The starting design is a 72-residue minibinder that lays two helices against its target, 8-oxo-dGTP diphosphatase.

Target sequence: MSTPEFVLALREKIGHAPLWLSGVTGVVVRDADASDPEILLVRRADNGAWTPVTGIIDPGEHPADAMVREVAEETGIEATPVRLARVGVTRPGVYPNGDQVQFIDLTFRLAWRSGEPHPADGENTDARWCPVSELPALDDDMQARVDAALADDERTAFFTGGELVR

Starting design: HREPRSVEEVEAHIAYVQDKMQVMRETIDEIDEKGSDAEWDRELREYAVEQLAIASNNLKELYVELEEAKAQ

The two are predicted to dock like this:
């Protein structure tokens, strides 16, 4: 389920015009106490890139619930939210179909509870545990989200004056 | 680096990247024709330029992967 119904309904009325959406990024951690913990990554079907699980928050949905839902839907993993690690705003973007977007991004750290990762819907071609020491390349913004979720400091990071603070 | 994919899978990925590049070029052109100084337009243009650079590099890697897949 890649595009929520409410987004499709809006697109029918506004075309490609900018939409301001609320998104979640989930960094699911396994073996957190090990010397080299692992995080859950998915490989996107559309572009072949590795990324944490992301998704759009549906109307009326609490962000942590959206994050748990997206992880389960995309990978089959059950995970529990541990903390809100980072709040930020993405740069403006445009999808290949021309739709313009910008997100409030809420990045959560989650703890793995059960399941083995697999591409559970059509959005991804792979899902796996990746040791933190052996992560594939992520774009800079996505790497920053992962870094915030892995940081020892449990306070939520946020931006003021263009600077990420806690 | 990657496990081998079928020729069909790699070709589909190439087509996706080419479609993305076309949309990024069109976005840049539309902003430039508009002549806007709005912050949204400046940032969107910058995003599109960066995405073109990333996509160009991705295509180089994908063409190598395609030749490897064809050699099987």

The binder's first helix runs along the target's Asp46, Asn47, Val94 and Pro96. The second covers the target's Pro92 to Val94, reaches Pro18 and Gln100, and forms salt bridges with Arg91. All structures and binding outcomes here are computed, and none was measured. Each mutant is compared with the working design, the best one so far.

The binder's Tyr16 rests on the target's Asp46 and Pro96, and its Glu46 pairs with the target's Arg91. With Y16W and E46L, is predicted binding tightened or loosened?

Result: Seemingly neither, so the starting design stays. Trp16 adds a hydrogen bond to the target's Asp46 backbone and contact with Asn47, while Leu46 only grazes Arg91. Gain and loss may cancel, or both may be minor.

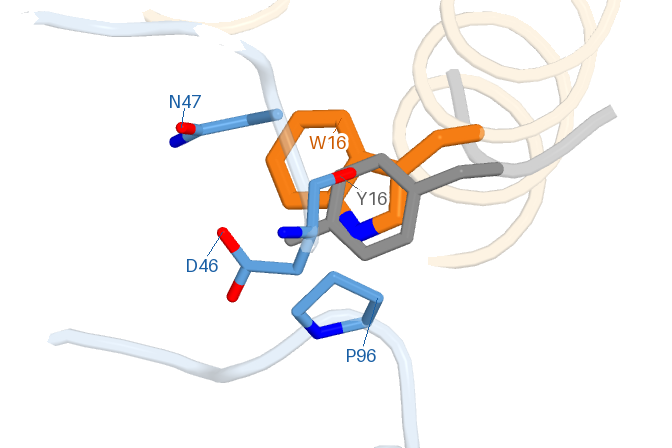
Y16W beside the target's Asp46, Asn47 and Pro96, with the old side chain gray, the new one orange and target residues blue. Throughout, dashed lines are the polar contacts of just the one model drawn; a bond that most other predictions lack is treated as absent in the text.

The binder's Val23 touches the target's Pro96, while its Ala55 has no lasting contact. Is modelled binding stronger or weaker with V23T and A55S?

Result: Stronger, and both changes are kept. Thr23 still touches Pro96 and now hydrogen-bonds to its backbone, while Ser55 makes no stable contact. Adding a hydroxyl within a valine-like shape is the likelier cause, though neither change is tested alone.

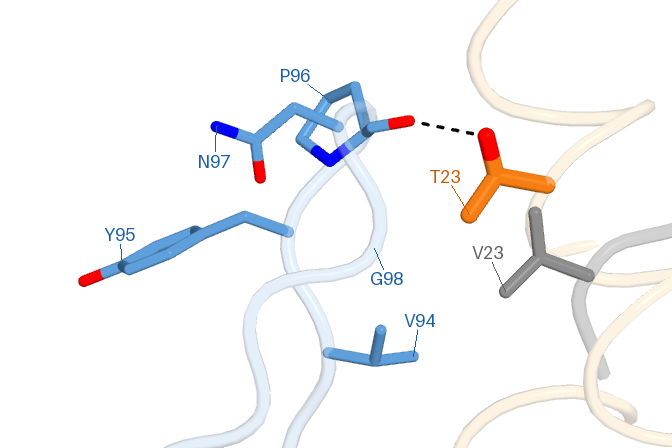
V23T beside the target's Val94 to Gly98.

The binder's Trp40 lies against the target's Pro18, Pro92 and Gln102 and hydrogen-bonds to Gln100, while its Ile54 has no regular partner. How does the W40Y, I54M mutant compare in predicted affinity?

Result: It outperforms the working design and replaces it. Tyr40 gives up Gln102 but keeps the prolines and the hydrogen bond, and flexible Met54 reaches the target's Asn47. The binder's Lys20 and Ser55 gain hydrogen bonds to the target's Asp46 backbone, while its Glu46 loses the salt bridge. A closer fit around that target loop may explain the gain.

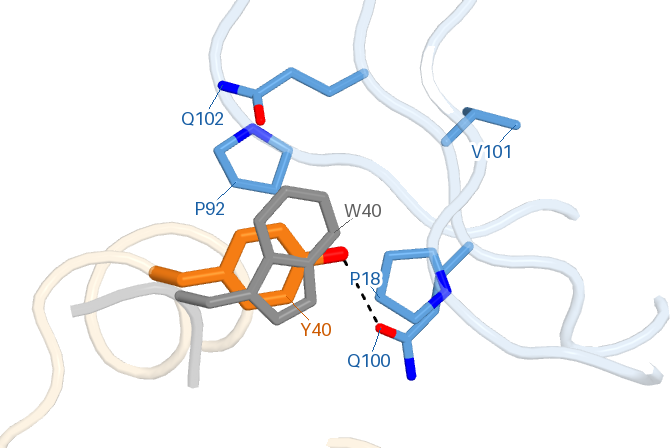
W40Y with the target's Pro18, Pro92 and Gln100 to Gln102.

The binder's Tyr16 now touches the target's Ala45, Asp46 and Pro96, and its Met24 touches Val94. Is it true that Y16F with M24F is predicted to bind more poorly?

Result: Yes, far more poorly, and both are dropped. Phe16 loses Pro96, which Phe24 picks up. The hydrogen bond to the target's Asp46 backbone from the binder's Lys20 gives way to one from its Asn58. The missing hydroxyl or the rigid ring at 24 could be responsible.

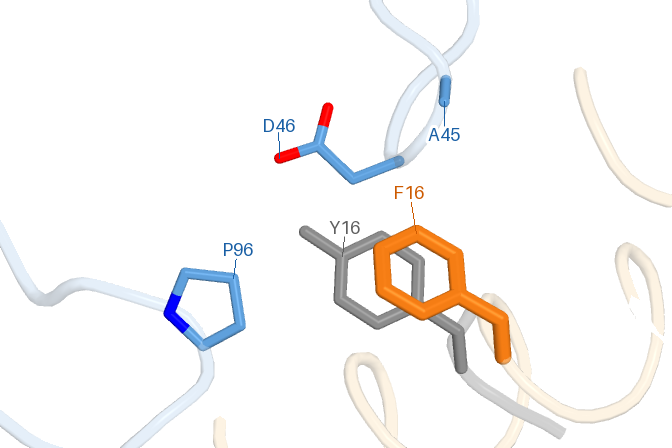
Y16F near the target's Ala45, Asp46 and Pro96.

The binder's Lys20 touches the target's Pro96 and holds Asp46 through a salt bridge and a backbone hydrogen bond. Would ordering K20V be expected to give a better binder?

Result: No, an equivalent one, so lysine stays. Val20 touches both residues without the polar links, and the binder's Asn58 bonds to the Asp46 backbone instead. The lysine's charge appears dispensable.

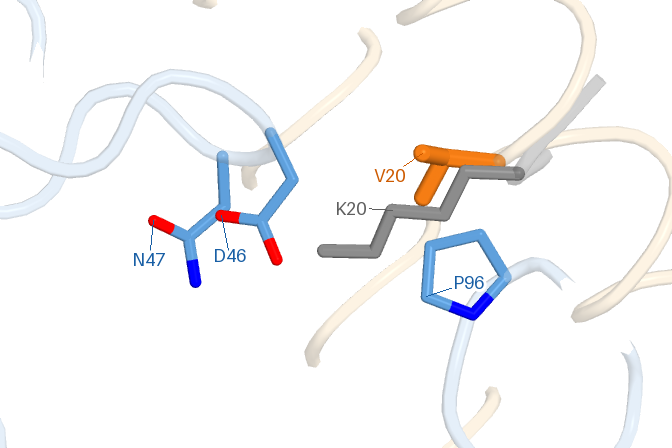
K20V beside the target's Asp46, Asn47 and Pro96.

The binder's His13 hydrogen-bonds to the target's Ala45 backbone, and its Asn58 lies against Asn47 and Gly48. What verdict would you predict for H13V with N58S?

Result: Unfavourable; computed binding goes down, and neither is kept. Both new residues lose steady contact, and the binder's Lys20 and Gln51 lose hydrogen bonds to the target's Asp46 and Asn47. The shorter side chains probably cannot reach this loop.

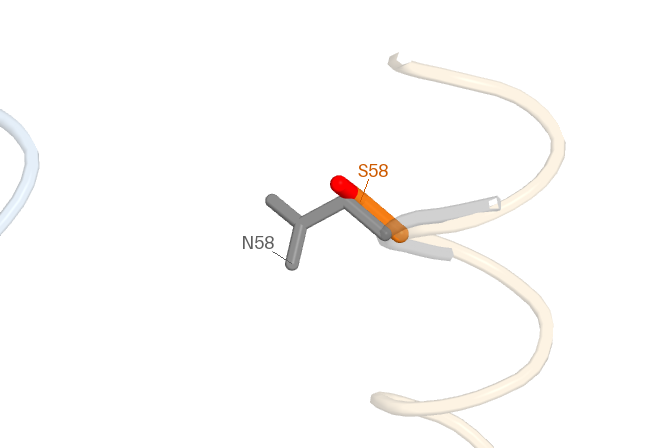
N58S, with the old binder laid onto the new pose and no target residue near enough to draw.

The binder's Tyr40 covers the target's Pro18 and Pro92 and bonds to Gln100, while its Gln51 hydrogen-bonds to Asn47. Do Y40D and Q51R tighten or loosen modelled binding?

Result: They loosen it greatly and are discarded. No reliable binding arrangement emerges, so new contacts cannot be read. A short, charged aspartate is plausibly poor cover for prolines, but Arg51 may share the blame.

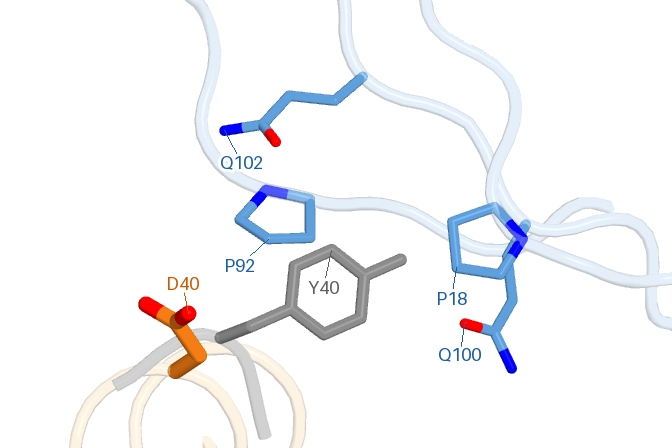
Y40D laid onto the earlier design's pose, with the target's Pro18, Pro92, Gln100 and Gln102.

The binder's Lys20 still spans the target's Asp46 and Pro96. Pick the word for predicted binding with K20S: stronger or weaker?

Result: Stronger, and Ser20 joins the working design. It touches only Pro96, while the binder's Val17 now meets the target's Asp46 and its Asn58 bonds to that residue's backbone. A small side chain may let the loop settle closer. The Asn58 bond alone is an unlikely explanation, since K20V also gained it.

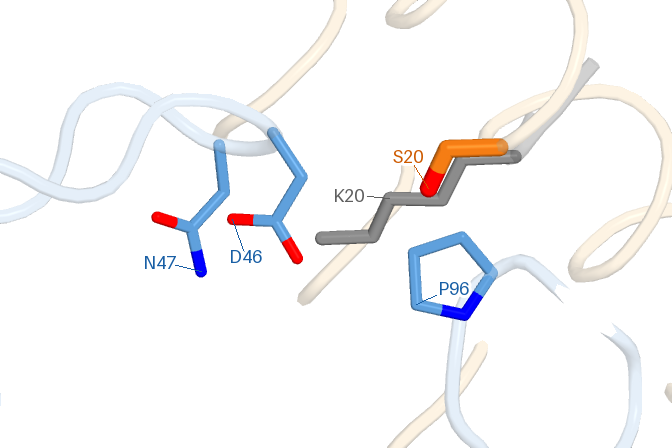
K20S beside the target's Asp46, Asn47 and Pro96.

The binder's His13 rests on and bonds to the target's Ala45, and its Leu44 sits against Pro92, Gly93, Val94 and Gln100. How does H13N with L44R compare in computed affinity?

Result: It falls short of the working design and is set aside. Asn13 keeps the hydrogen bond but loses the packing, and the new arginine touches only the target's Gln100. The binder's Arg5 gains contact with the target's Thr125. Uncovering the leucine's largely nonpolar patch is probably the greater cost.

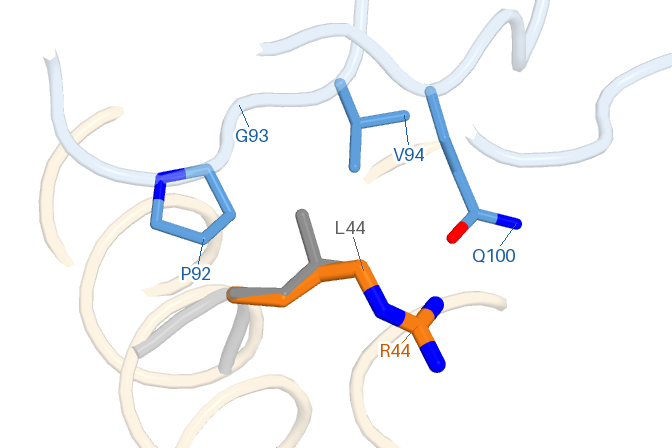
L44R with the target's Pro92, Gly93, Val94 and Gln100.

The binder's Ser20 touches the target's Pro96, and its Tyr40 links Pro18, Pro92 and Gln100. A colleague expects S20P with Y40H to bind more poorly. Do the predictions agree?

Result: Yes, by a wide margin, so neither stays. His40 keeps the target's prolines but loses the Gln100 bond. Pro20 still touches Pro96, but the binder's Tyr16 no longer does, and its Ser55 gains contact with the target's Asn47. Proline may distort the helix, adding to the cost of the lost bond.

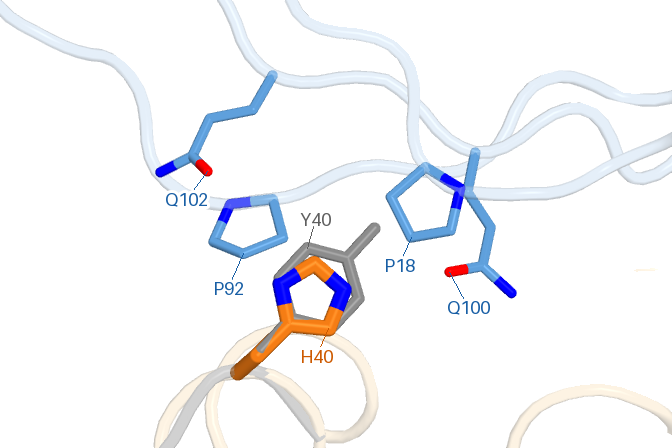
Y40H with the target's Pro18, Pro92, Gln100 and Gln102.

The binder's Glu39 makes no lasting contact with the target. Would E39K give a better predicted binder?

Result: No, an equivalent one, and it is not adopted. Lys39 also finds no partner, which probably explains why reversing the charge matters so little.

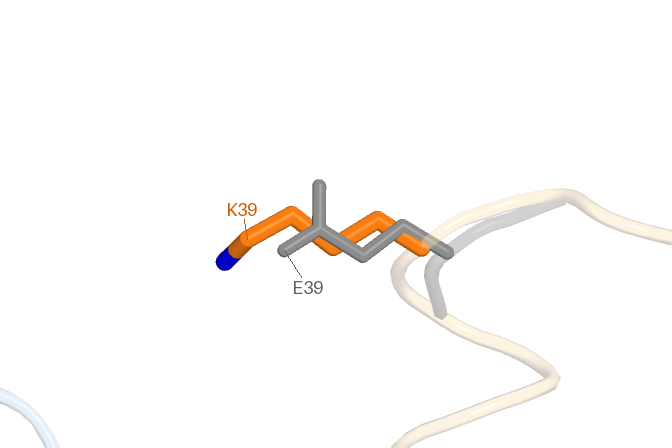
E39K, with no target residue close enough to draw.

The binder's Ser20 meets the target's Pro96, and its Leu44 covers Pro92 to Val94 and Gln100. What is the predicted verdict on S20Y with L44N?

Result: Very unfavourable, and both are dropped. Tyr20 adds contact with the target's Asp46. Asn44 leaves the nonpolar patch and hydrogen-bonds to Gln100, while the binder's Tyr40 loses its own bond there. The binder's Glu46 regains its bridge to the target's Arg91. These polar gains seem unable to replace leucine's packing, and Tyr20 may also crowd the interface.

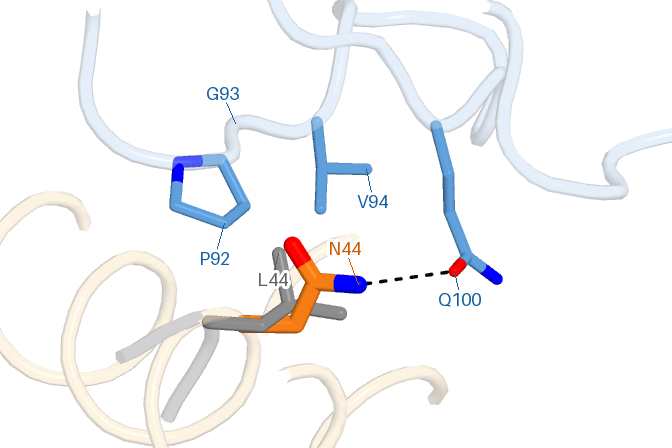
L44N with the target's Pro92, Gly93, Val94 and Gln100.

The binder's Tyr16 touches the target's Ala45, Asp46 and Pro96. Its Asn58 bonds to the Ala45 and Asp46 backbone and rests on Asn47 and Gly48. With Y16I and N58D, is modelled binding tightened or loosened?

Result: Greatly loosened, so neither is kept. The binder shifts, and both new residues lose steady contact, as do its His13 and Val17. Isoleucine lacks the ring's reach, and aspartate cannot donate hydrogen bonds as asparagine does, so either could release this loop.

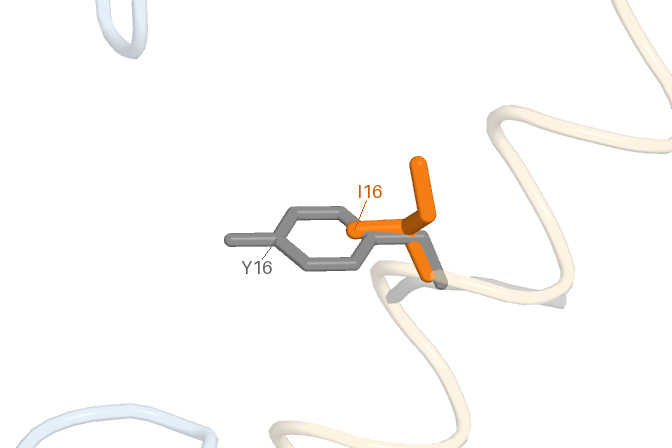
Y16I, with the old binder laid onto the new pose and no target residue near enough to draw.

The binder's Glu30 has no regular target partner. Is predicted binding stronger or weaker with E30D?

Result: Neither; it is about equal, and Glu30 stays. Asp30 keeps the charge and likewise makes no stable contact, so the interface presumably feels little difference.

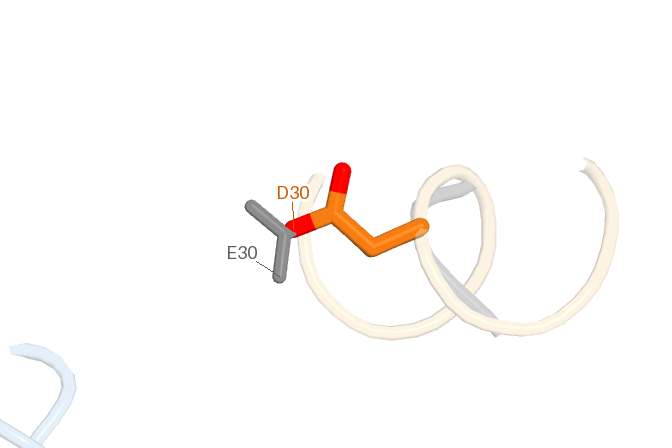
E30D, with no target residue close enough to draw.

The binder's Tyr40 covers the target's Pro18 and Pro92 and bonds to Gln100, while its Tyr47 lies over Gly93 and Val94. How does Y40R with Y47W compare in predicted affinity?

Result: It falls far short and is discarded. Arg40 reaches both prolines but loses the hydrogen bond, and Trp47 keeps the same partners. As with histidine, touching the prolines may not be enough, though the bulkier Trp47 could also contribute.

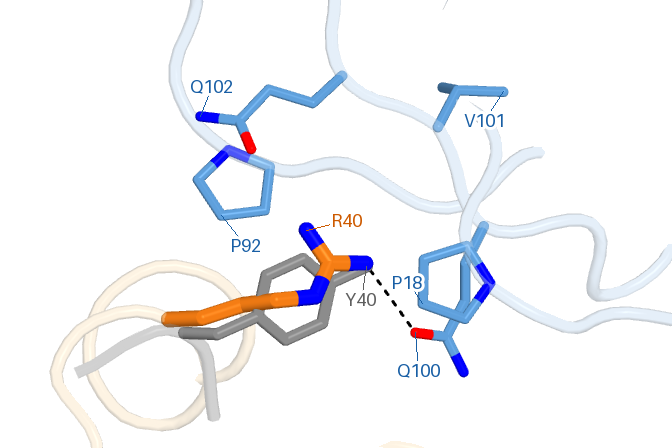
Y40R with the target's Pro18, Pro92 and Gln100 to Gln102.

The binder's Ser20 and Thr23 both touch the target's Pro96, and Thr23 bonds to its backbone. Is it true that S20R with T23N is expected to bind more poorly?

Result: Yes, far more poorly, and both are dropped. Asn23 keeps the bond and adds contact with the target's Asn97. Arg20 forms a salt bridge with the target's Asp46 but also approaches its Arg44. Repulsion and crowding may outweigh the bridge, though losing threonine's shape could matter too.

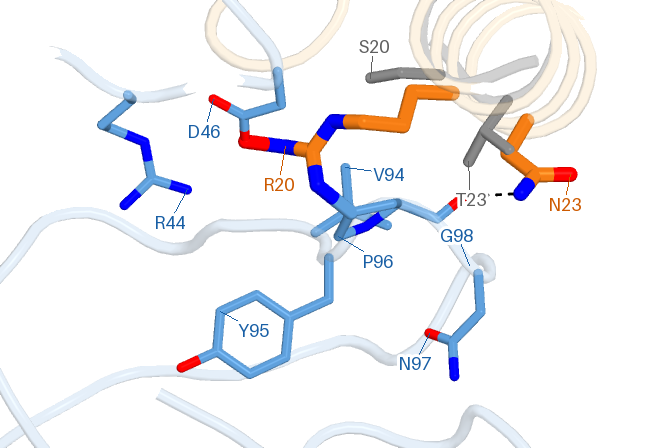
T23N and S20R with the target's Arg44, Asp46 and Val94 to Gly98.

The binder's Asp19 only brushes the target's Pro96, and its Ser55 hydrogen-bonds to the Asp46 backbone. Would D19A with S55A give a better predicted binder?

Result: No, an equivalent one, so the working design stands. Ala19 still brushes Pro96, and Ala55 only skims the target's Asp46 and Asn47. The bonds to Asp46 from the binder's positions 55 and 58 both vanish, suggesting that they add little here.

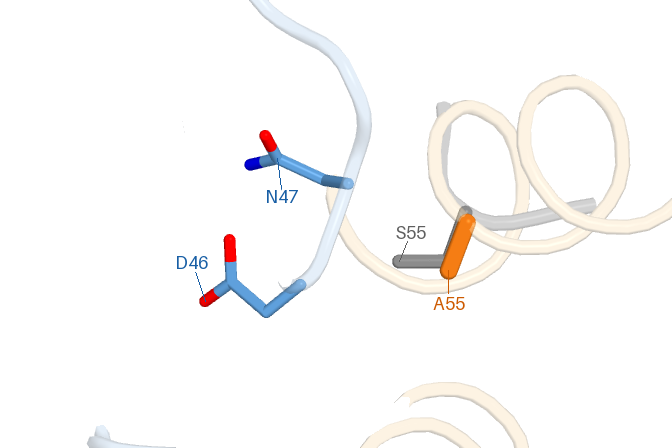
S55A beside the target's Asp46 and Asn47.

The best design is the K20S mutant, which also carries V23T, A55S, W40Y and I54M. It is predicted to bind far better than the start, with a confidently modelled interface.

Final design: HREPRSVEEVEAHIAYVQDSMQTMRETIDEIDEKGSDAEYDRELREYAVEQLAMSSNNLKELYVELEEAKAQ

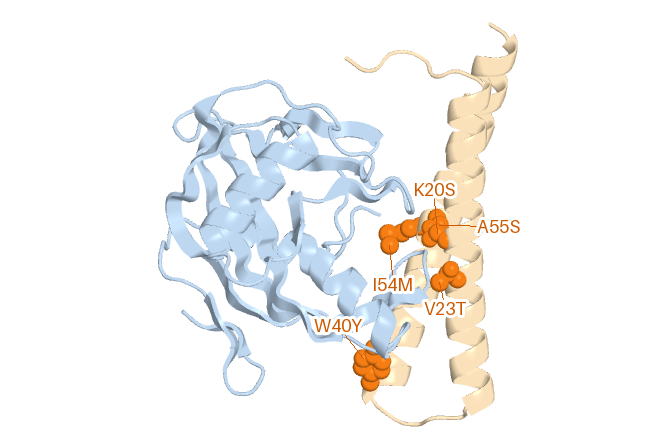
The final complex, with the target pale blue, the binder pale orange and side chains that differ from the start as orange spheres.

The predictions favor a binder that covers the target's nonpolar stretch from Pro92 to Pro96 while holding the loop from Ala45 to Gly48. Most changes came in pairs, so individual preferences remain inferences. On the first surface, the favored binder residues are nonpolar Leu44, Tyr47 and Met24, an aromatic at 40 that also hydrogen-bonds to the target's Gln100, and Thr23 for the Pro96 backbone. Along the loop, they are His13, a large ring with a hydrogen-bond donor at 16, small Ser20, flexible Met54 and the neutral amides Gln51 and Asn58.

The predictions argue against polar or charged replacements for the binder's Leu44, side chains at 40 that miss the target's Gln100, shorter residues at 13 and 16, serine or aspartate at 58, and proline, tyrosine or arginine at 20. The binder's positions 19, 30, 39 and 55 tolerate the changes tried. Its Glu50 and Glu61 pair with the target's Arg91 and Arg43 but are untested, and other salt bridges are lost without predicted harm, so fit appears to matter more than added charge pairs.